Designing a minibinder against human Mucin-6

The target is a stretch of human Mucin-6 (MUC6), a gel-forming mucin of the stomach lining. The site consists mostly of loops, together with a few strand and helix residues, and mixes hydrophobic, polar and charged side chains.

Target sequence: GHCSLEGGSFVTTFDARPYRFHGTCTYILLQSPQLPEDGALMAVYDKSGVSHSETSLVAVVYLSRQDKIVISQDEVVTNNGEAKWLPYKTRNITVFRQTSTHLQMATSFGLELVVQLRPIFQAYVTVGPQFRGQTRGLCGNFNGDTTDDFTTSMGIAEGTASLFVDSWRAGNCPAALERETDPCS

The starting binder is an 89-residue helical design: DTLREEAERLYDEARKLMEEAIRAFEAGNFEEAFRLAMEAGRLITEAIRLAAEAIKEGDTDPWTILLLRYALWLAEIVEEFIERVAEEL

Predicted complex (target, then binder):
């Protein structure tokens, strides 16, 4: 399964459903029982231009009971707040520079993250087949059916991206519907 | 934070009970599987309440929100499992 986070806050789910949103929050990209220690992958978005409707990815976070690995657009990798030299390895996770412009987080539990640092900060999430039907978050539920990929954190399938994205906030930030944003930018 | 910590403890216990319930189901011990799943459901309901209360009282740690999301998902699994076990009784 492949999920992508590309410029202008565009997302393509594990079931290949594309959508765009405008938000300045931390969101849960992926949670799954397949991630050890109650892990989740999260995405941080912030303003990217002069308009409030222009938001972009600024960091990706892997959070579990043991680790809080942050890969940010300033090219610094931290774990639990401490900067780490690459390659950086824990028992189950290795973060390394794949190329001059890309970092990779490889894991023993079937999650792979590739982060493009330049020219635009973007992220590409790959999960193994054991994740099929066992994911929730902005990357969808990986069940082969795009009609319910907008399943909220309460388990309700929504027809609009904005309500779906709002339900996956992981911070105290305003809901997307409260912003005066241009949905067509 | 005692609310978040208690929610974590109850969630962990509910998860362990569900693992035991699933093993009992696979062994054909359907009455035991049902009993274990019902207890897991009680614990996870309380874990959800405590995590939600922590957030309501100002806990903005992303970990607390993630815990609530996992607890809600486990509650769905428990409910579905109870229905499935009941078909075997």
């Amino acid at each position: 399964g492949h999920c992508s986070l590309e410029g202008g806050s565009f997302v393509t789910t594990f079931d290949a459903r594309p959508y765009r949103f405008h938000g300045t929050c931390t969101y849960i990209l992926l949670q799954s029982p397949q991630l050890p220690e109650d892990g989740a992958l999260m995405a941080v978005y912030d303003k990217s231009g002069v308009s409030h409707s222009e938001t972009s990815l600024v960091a990706v976070v892997y959070l579990s009971r043991q680790d809080k690995i942050v890969i940010s657009q300033d090219e610094v990798v931290t774990n639990n707040g401490e900067a780490k030299w690459l390659p950086y390895k824990t028992r189950n996770i290795t973060v390394f520079r794949q190329t001059s412009t890309h970092l990779q987080m490889a894991t023993s539990f079937g999650l792979e993250l590739v982060v493009q640092l330049r020219p635009i900060f973007q992220a590409y999430v790959t999960v193994g087949p054991q994740f099929r039907g066992q994911t929730r978050g902005l990357c969808g539920n990986f069940n082969g059916d795009t009609t319910d990929d907008f399943t909220t954190s309460m388990g309700i399938a929504e027809g609009t991206a904005s309500l779906f994205v709002d339900s996956w906030r992981a911070g105290n930030c305003p809901a997307a519907l409260e912003r005066e944003t241009d949905p067509c930018s | 934070d005692t609310l978040r910590e208690e929610a974590e403890r109850l969630y962990d216990e509910a998860r362990k009970l569900m693992e035991e319930a699933i093993r009992a189901f696979e062994a054909g011990n359907f009455e035991e599987a049902f009993r274990l799943a019902m207890e897991a459901g009680r614990l996870i309901t309380e874990a959800i309440r405590l995590a939600a209360e922590a957030i309501k009282e100002g806990d903005t740690d992303p970990w607390t929100i993630l815990l609530l999301r996992y607890a809600l998902w486990l509650a769905e699994i428990v409910e579905e499992f109870i229905e499935r076990v009941a078909e075997e009784l």

All structures and binding outcomes described here come from computation, and none has been measured. Each mutant is built on and compared with the parent, meaning the best design so far. Replacements are always in the binder.

The first mutant, L72→D in helix 3, is predicted to boost binding. The starting design cannot be placed on the target with any confidence, whereas the mutant settles with D72 just brushing target S153 and M154. A polar residue may suit this edge of the site better than leucine, though such light contact hardly explains the gain. This mutant becomes the parent.

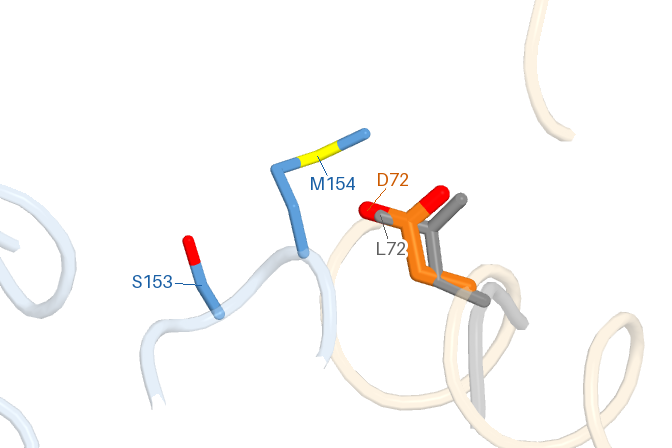
L72→D beside target S153 and M154, with the old side chain in gray, the new one in orange and target residues in blue. The close-ups each come from a single predicted structure, whose polar contacts are dashed; a bond that most other predictions lack is treated as absent in the text.

Combining E8→D in helix 1 with D72→E is predicted to be neutral. Binder E8 only grazes target R65 in the parent, while D8 forms a salt bridge with it, but binder D12 loses its own bridge to that arginine. One ion pair may simply substitute for another. Position 72 keeps its light contacts, and extra packing by binder Y11, W63 and L66 brings no net gain, so the parent stays.

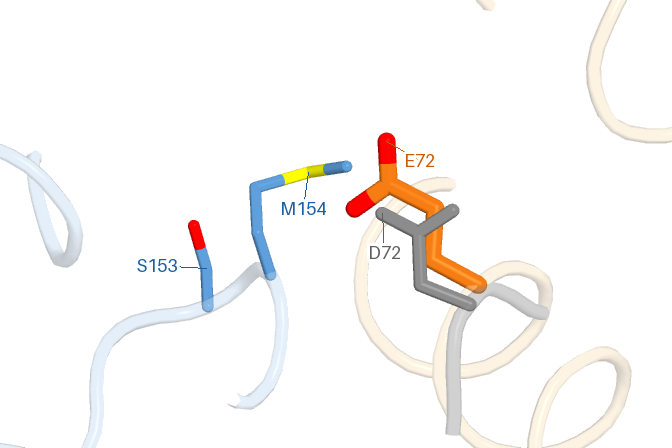
D72→E with target S153 and M154.

D12→Q in helix 1, again with D72→E, is predicted to leave binding about the same. Binder D12 sits near the like-charged target D38 while forming a salt bridge with target R65. Glutamine gives up both for a hydrogen bond to D38, so the lost repulsion and lost attraction plausibly offset each other. E72 still only skims the target. Neither replacement is kept.

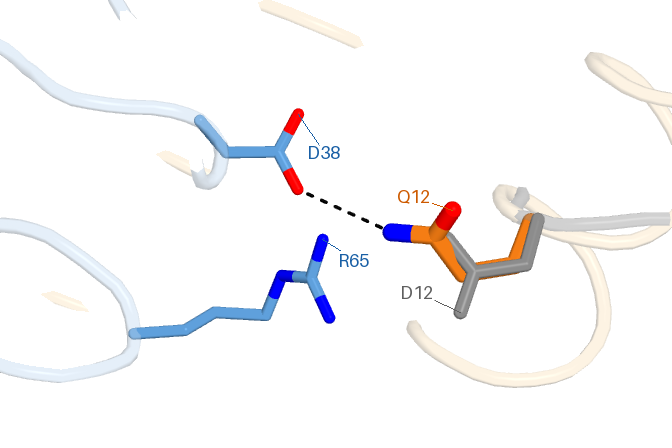
D12→Q with target D38 and R65.

On its own, D72→Q is predicted to stabilize the complex. Glutamine touches target S153 and M154 as lightly as aspartate does, so no new contact accounts for the result. An uncharged polar side chain may be easier to accommodate beside these neutral residues. Q72 is carried forward.

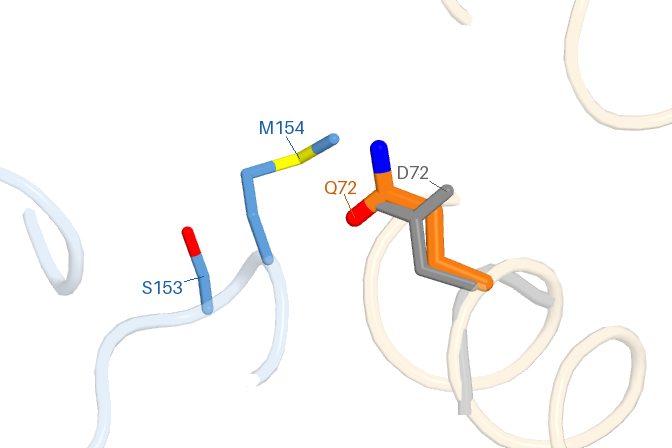
D72→Q with target S153 and M154.

The pair E57→K and Q72→E is predicted to diminish binding. Position 57, in helix 2, makes no lasting contact with the target with either charge. E72 stays near target S153 but loses touch with M154, while binder T60 gains packing against target N172. The charge reversal, the new acid or both could be responsible, and the mutant is dropped.

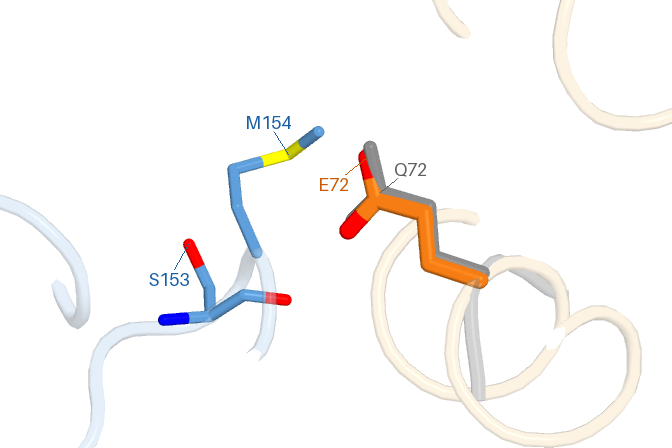
Q72→E with target S153 and M154.

With E8→Q and Q72→E together, the effect is predicted to be slightly deleterious. In this parent, binder E8 lies against target R65 and forms a salt bridge with it, whereas neutral Q8 scarcely reaches it. Target D38 also loses a hydrogen bond from binder Y11 and packing from binder W63, although T60 and W63 pick up other contacts. A looser hold on these charged target residues is a reasonable explanation, but E72 may contribute despite its unchanged contacts. The parent is retained.

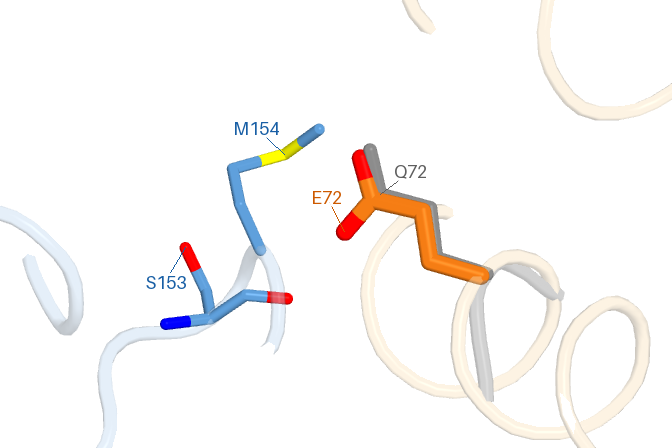
Target S153 and M154 around the Q72→E replacement.

A52→E in helix 2 plus I65→Y in helix 3 is predicted to be beneficial. Binder I65 rests against target A170 and G171. Tyrosine preserves that packing and adds a hydrogen bond to the backbone of target N172. Small loop residues leave their backbone accessible, which suits a flat ring tipped with a hydroxyl. Position 52 has no persistent target contact before or after, so Y65 is the likelier contributor, though it is not tested alone. Both replacements enter the parent.

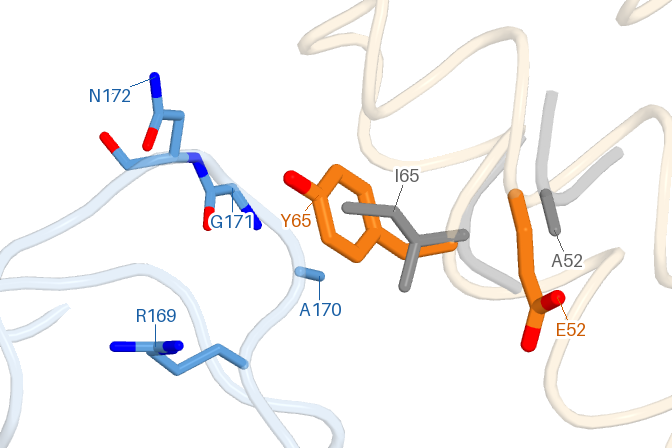
I65→Y and A52→E, with target R169, A170, G171 and N172.

Little change in binding is predicted for T45→E with Q72→E. Position 45, in helix 2, has no regular partner on the target as either residue, and E72 brushes target S153 and M154 just as Q72 does. The result cautions against blaming E72 alone for the earlier setbacks. The parent keeps T45 and Q72.

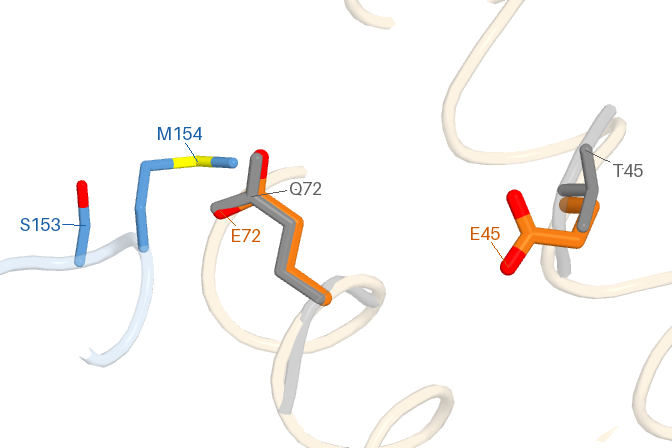
Q72→E and T45→E, with target S153 and M154.

The single replacement W73→N, in helix 3, is predicted to destabilize the complex severely. Binder W73 spans two target loop segments, Q31, S32 and P33 in one and Q134, T135 and R136 in the other. With asparagine there, the binder no longer has a reliable modelled position. A small amide presumably cannot cover the surface that the broad indole ring does, and W73 stays.

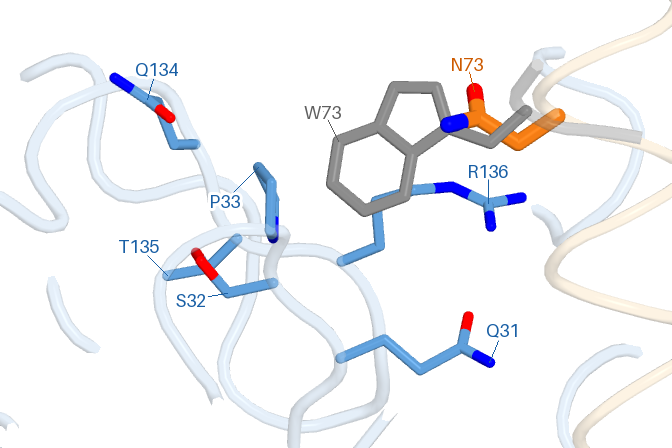
W73→N with target Q31, S32, P33, Q134, T135 and R136.

T60→D, in the loop leading into helix 3, is predicted to boost binding slightly. Both side chains make only glancing contact with target A170, G171 and N172, so the contacts leave the gain unexplained. Aspartate is often favorable just ahead of a helix, which might help here. D60 is carried forward.

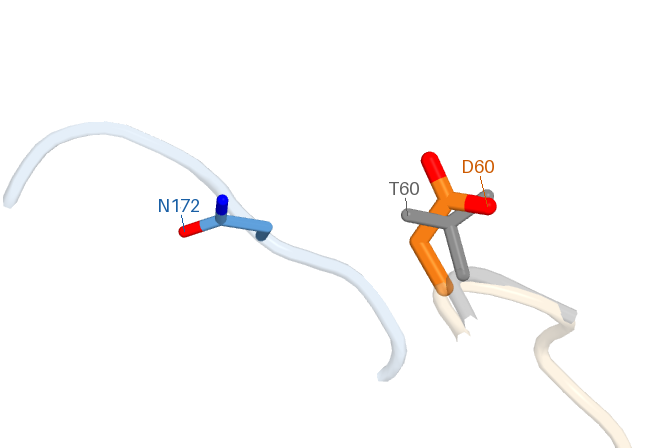
T60→D with target N172.

A mutant carrying Y11→F, I22→E and T45→E is predicted to be neutral. Removing the hydroxyl at position 11 in helix 1 costs a hydrogen bond to target D38 and leaves F11 grazing target D38 and R65. Positions 22 and 45 remain without stable target contacts. Elsewhere, binder D60 meets target N172, and binder Y65 gains packing against target R169 and a hydrogen bond to N172. These shifts yield no overall advantage, and the parent stands.

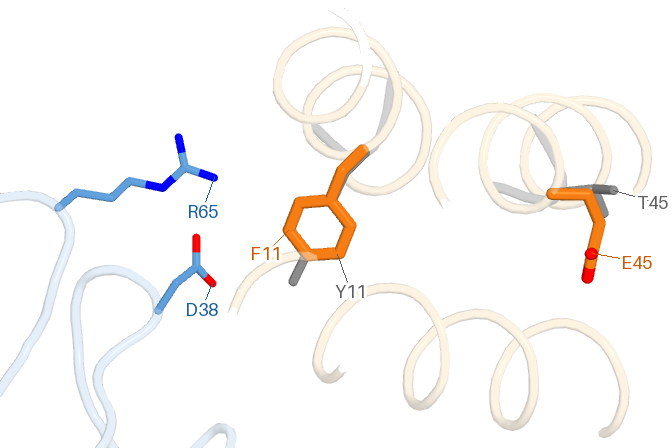
Y11→F and T45→E, with target D38 and R65.

W73→E is predicted to be strongly deleterious. Glutamate forms a salt bridge with target R136, but gives up the tryptophan's packing across both loop segments. Binder R69 also comes away from target I28, and binder Y11 loses its hydrogen bond to target D38. Apparently the ion pair, even with new contacts from binder L66 and R69, cannot replace a large buried ring. The replacement is discarded.

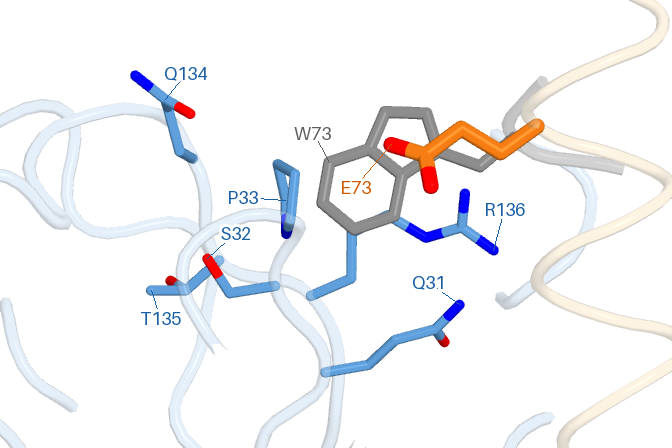
W73→E with target Q31, S32, P33, Q134, T135 and R136.

Y11→F and I22→E, this time with T45 left alone, are predicted to stabilize the complex slightly. F11 again trades the hydrogen bond to target D38 for faint contact with D38 and R65, and E22 in helix 1 does not consistently engage the target. Binder Y65 regains its hydrogen bond to the target N172 backbone, a contact that comes and goes between models. The comparison with the triple mutant suggests a small cost for E45 in this background, which the contacts do not explain. Both replacements are kept, with no way to divide the credit.

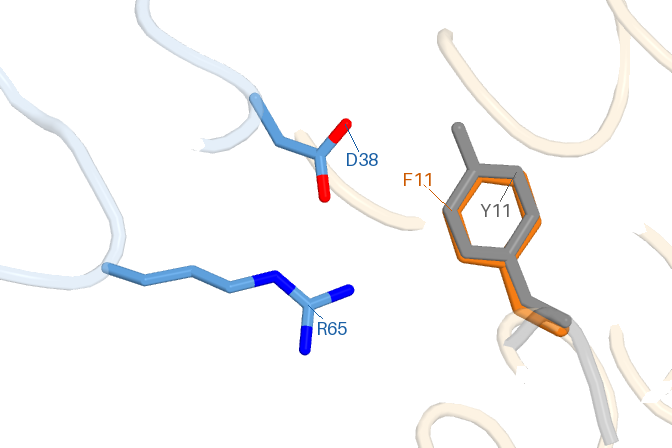
Y11→F with target D38 and R65.

Together, E8→Q and W73→S are predicted to diminish binding sharply. Q8 loses the salt bridge and packing with target R65, and S73 retains only target R136 from the tryptophan's patch. Binder Y65 also loses its hydrogen bonds to the backbone of target G171 and N172, and binder R69 leaves target I28. Since the other W73 replacements fare very badly alone and the earlier Q8 mutant slips only slightly, losing the ring is probably the main cause. The parent is unchanged.

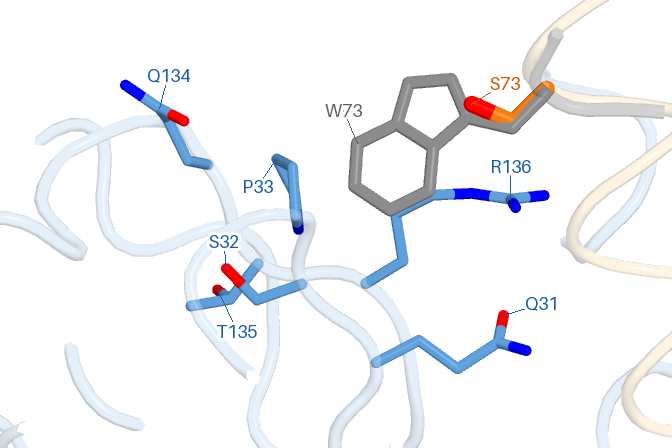
W73→S with target Q31, S32, P33, Q134, T135 and R136.

For D60→S, the prediction is essentially unchanged binding. Serine skims target A170, G171 and N172 as aspartate does, while binder Y65 exchanges its hydrogen bond to the N172 backbone for packing against target R169. Either small polar residue seems acceptable in this loop, and D60 remains.

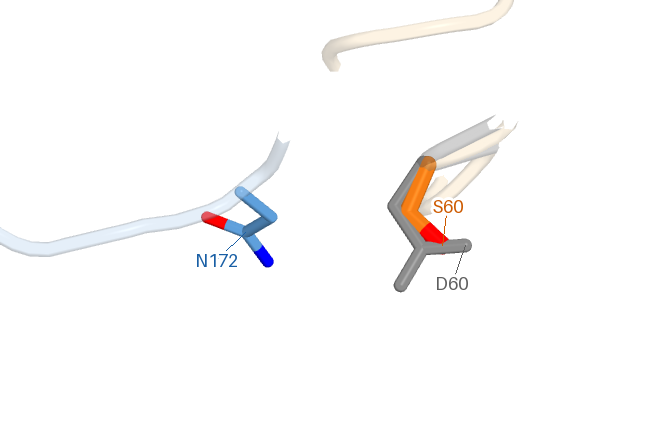
D60→S with target N172.

The best design overall is the mutant that adds Y11→F and I22→E to the accumulated A52→E, T60→D, I65→Y and L72→Q. It is predicted to bind far better than the starting design, with a confidently modelled interface.

Final sequence: DTLREEAERLFDEARKLMEEAERAFEAGNFEEAFRLAMEAGRLITEAIRLAEEAIKEGDDDPWTYLLLRYAQWLAEIVEEFIERVAEEL

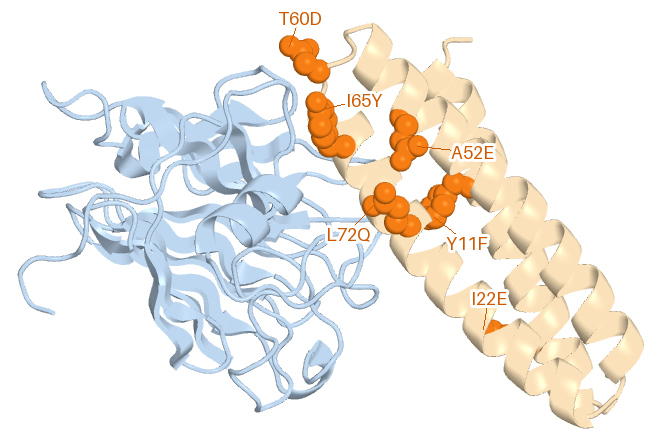
The whole final complex, with the target in pale blue, the binder in pale orange and side chains that differ from the start as orange spheres.

Against this target, the predictions favor an interface carried by helix 3, above all by a tryptophan at binder position 73 that spans the target loops around P33 and R136. They also favor the design with tyrosine at 65, which lies on target A170 and G171 and hydrogen bonds to that loop's backbone. Other helix 3 residues are never varied, so their roles rest on modelled contacts alone. Binder P62, W63 and L66 together cover the hydrophobic target residues A40, M42 and L63. Binder R69 lies against target I28 and W168, binder Y70 hydrogen bonds to the backbone of target S32 and G39, and binder E76 pairs with target R136.

On helix 1, the favored design matches charges, with binder E8 and D12 pairing with target R65 and binder R15 with target D38, while position 11 can do without its hydroxyl. At the rim, the predictions prefer glutamine at 72 to aspartate or leucine, and accept aspartate or serine at 60. They give weaker warnings, from combined replacements only, against neutralizing E8 or reversing the charge at 57. What they disfavor most is trading W73 for a smaller polar or charged side chain, even one that gains a salt bridge.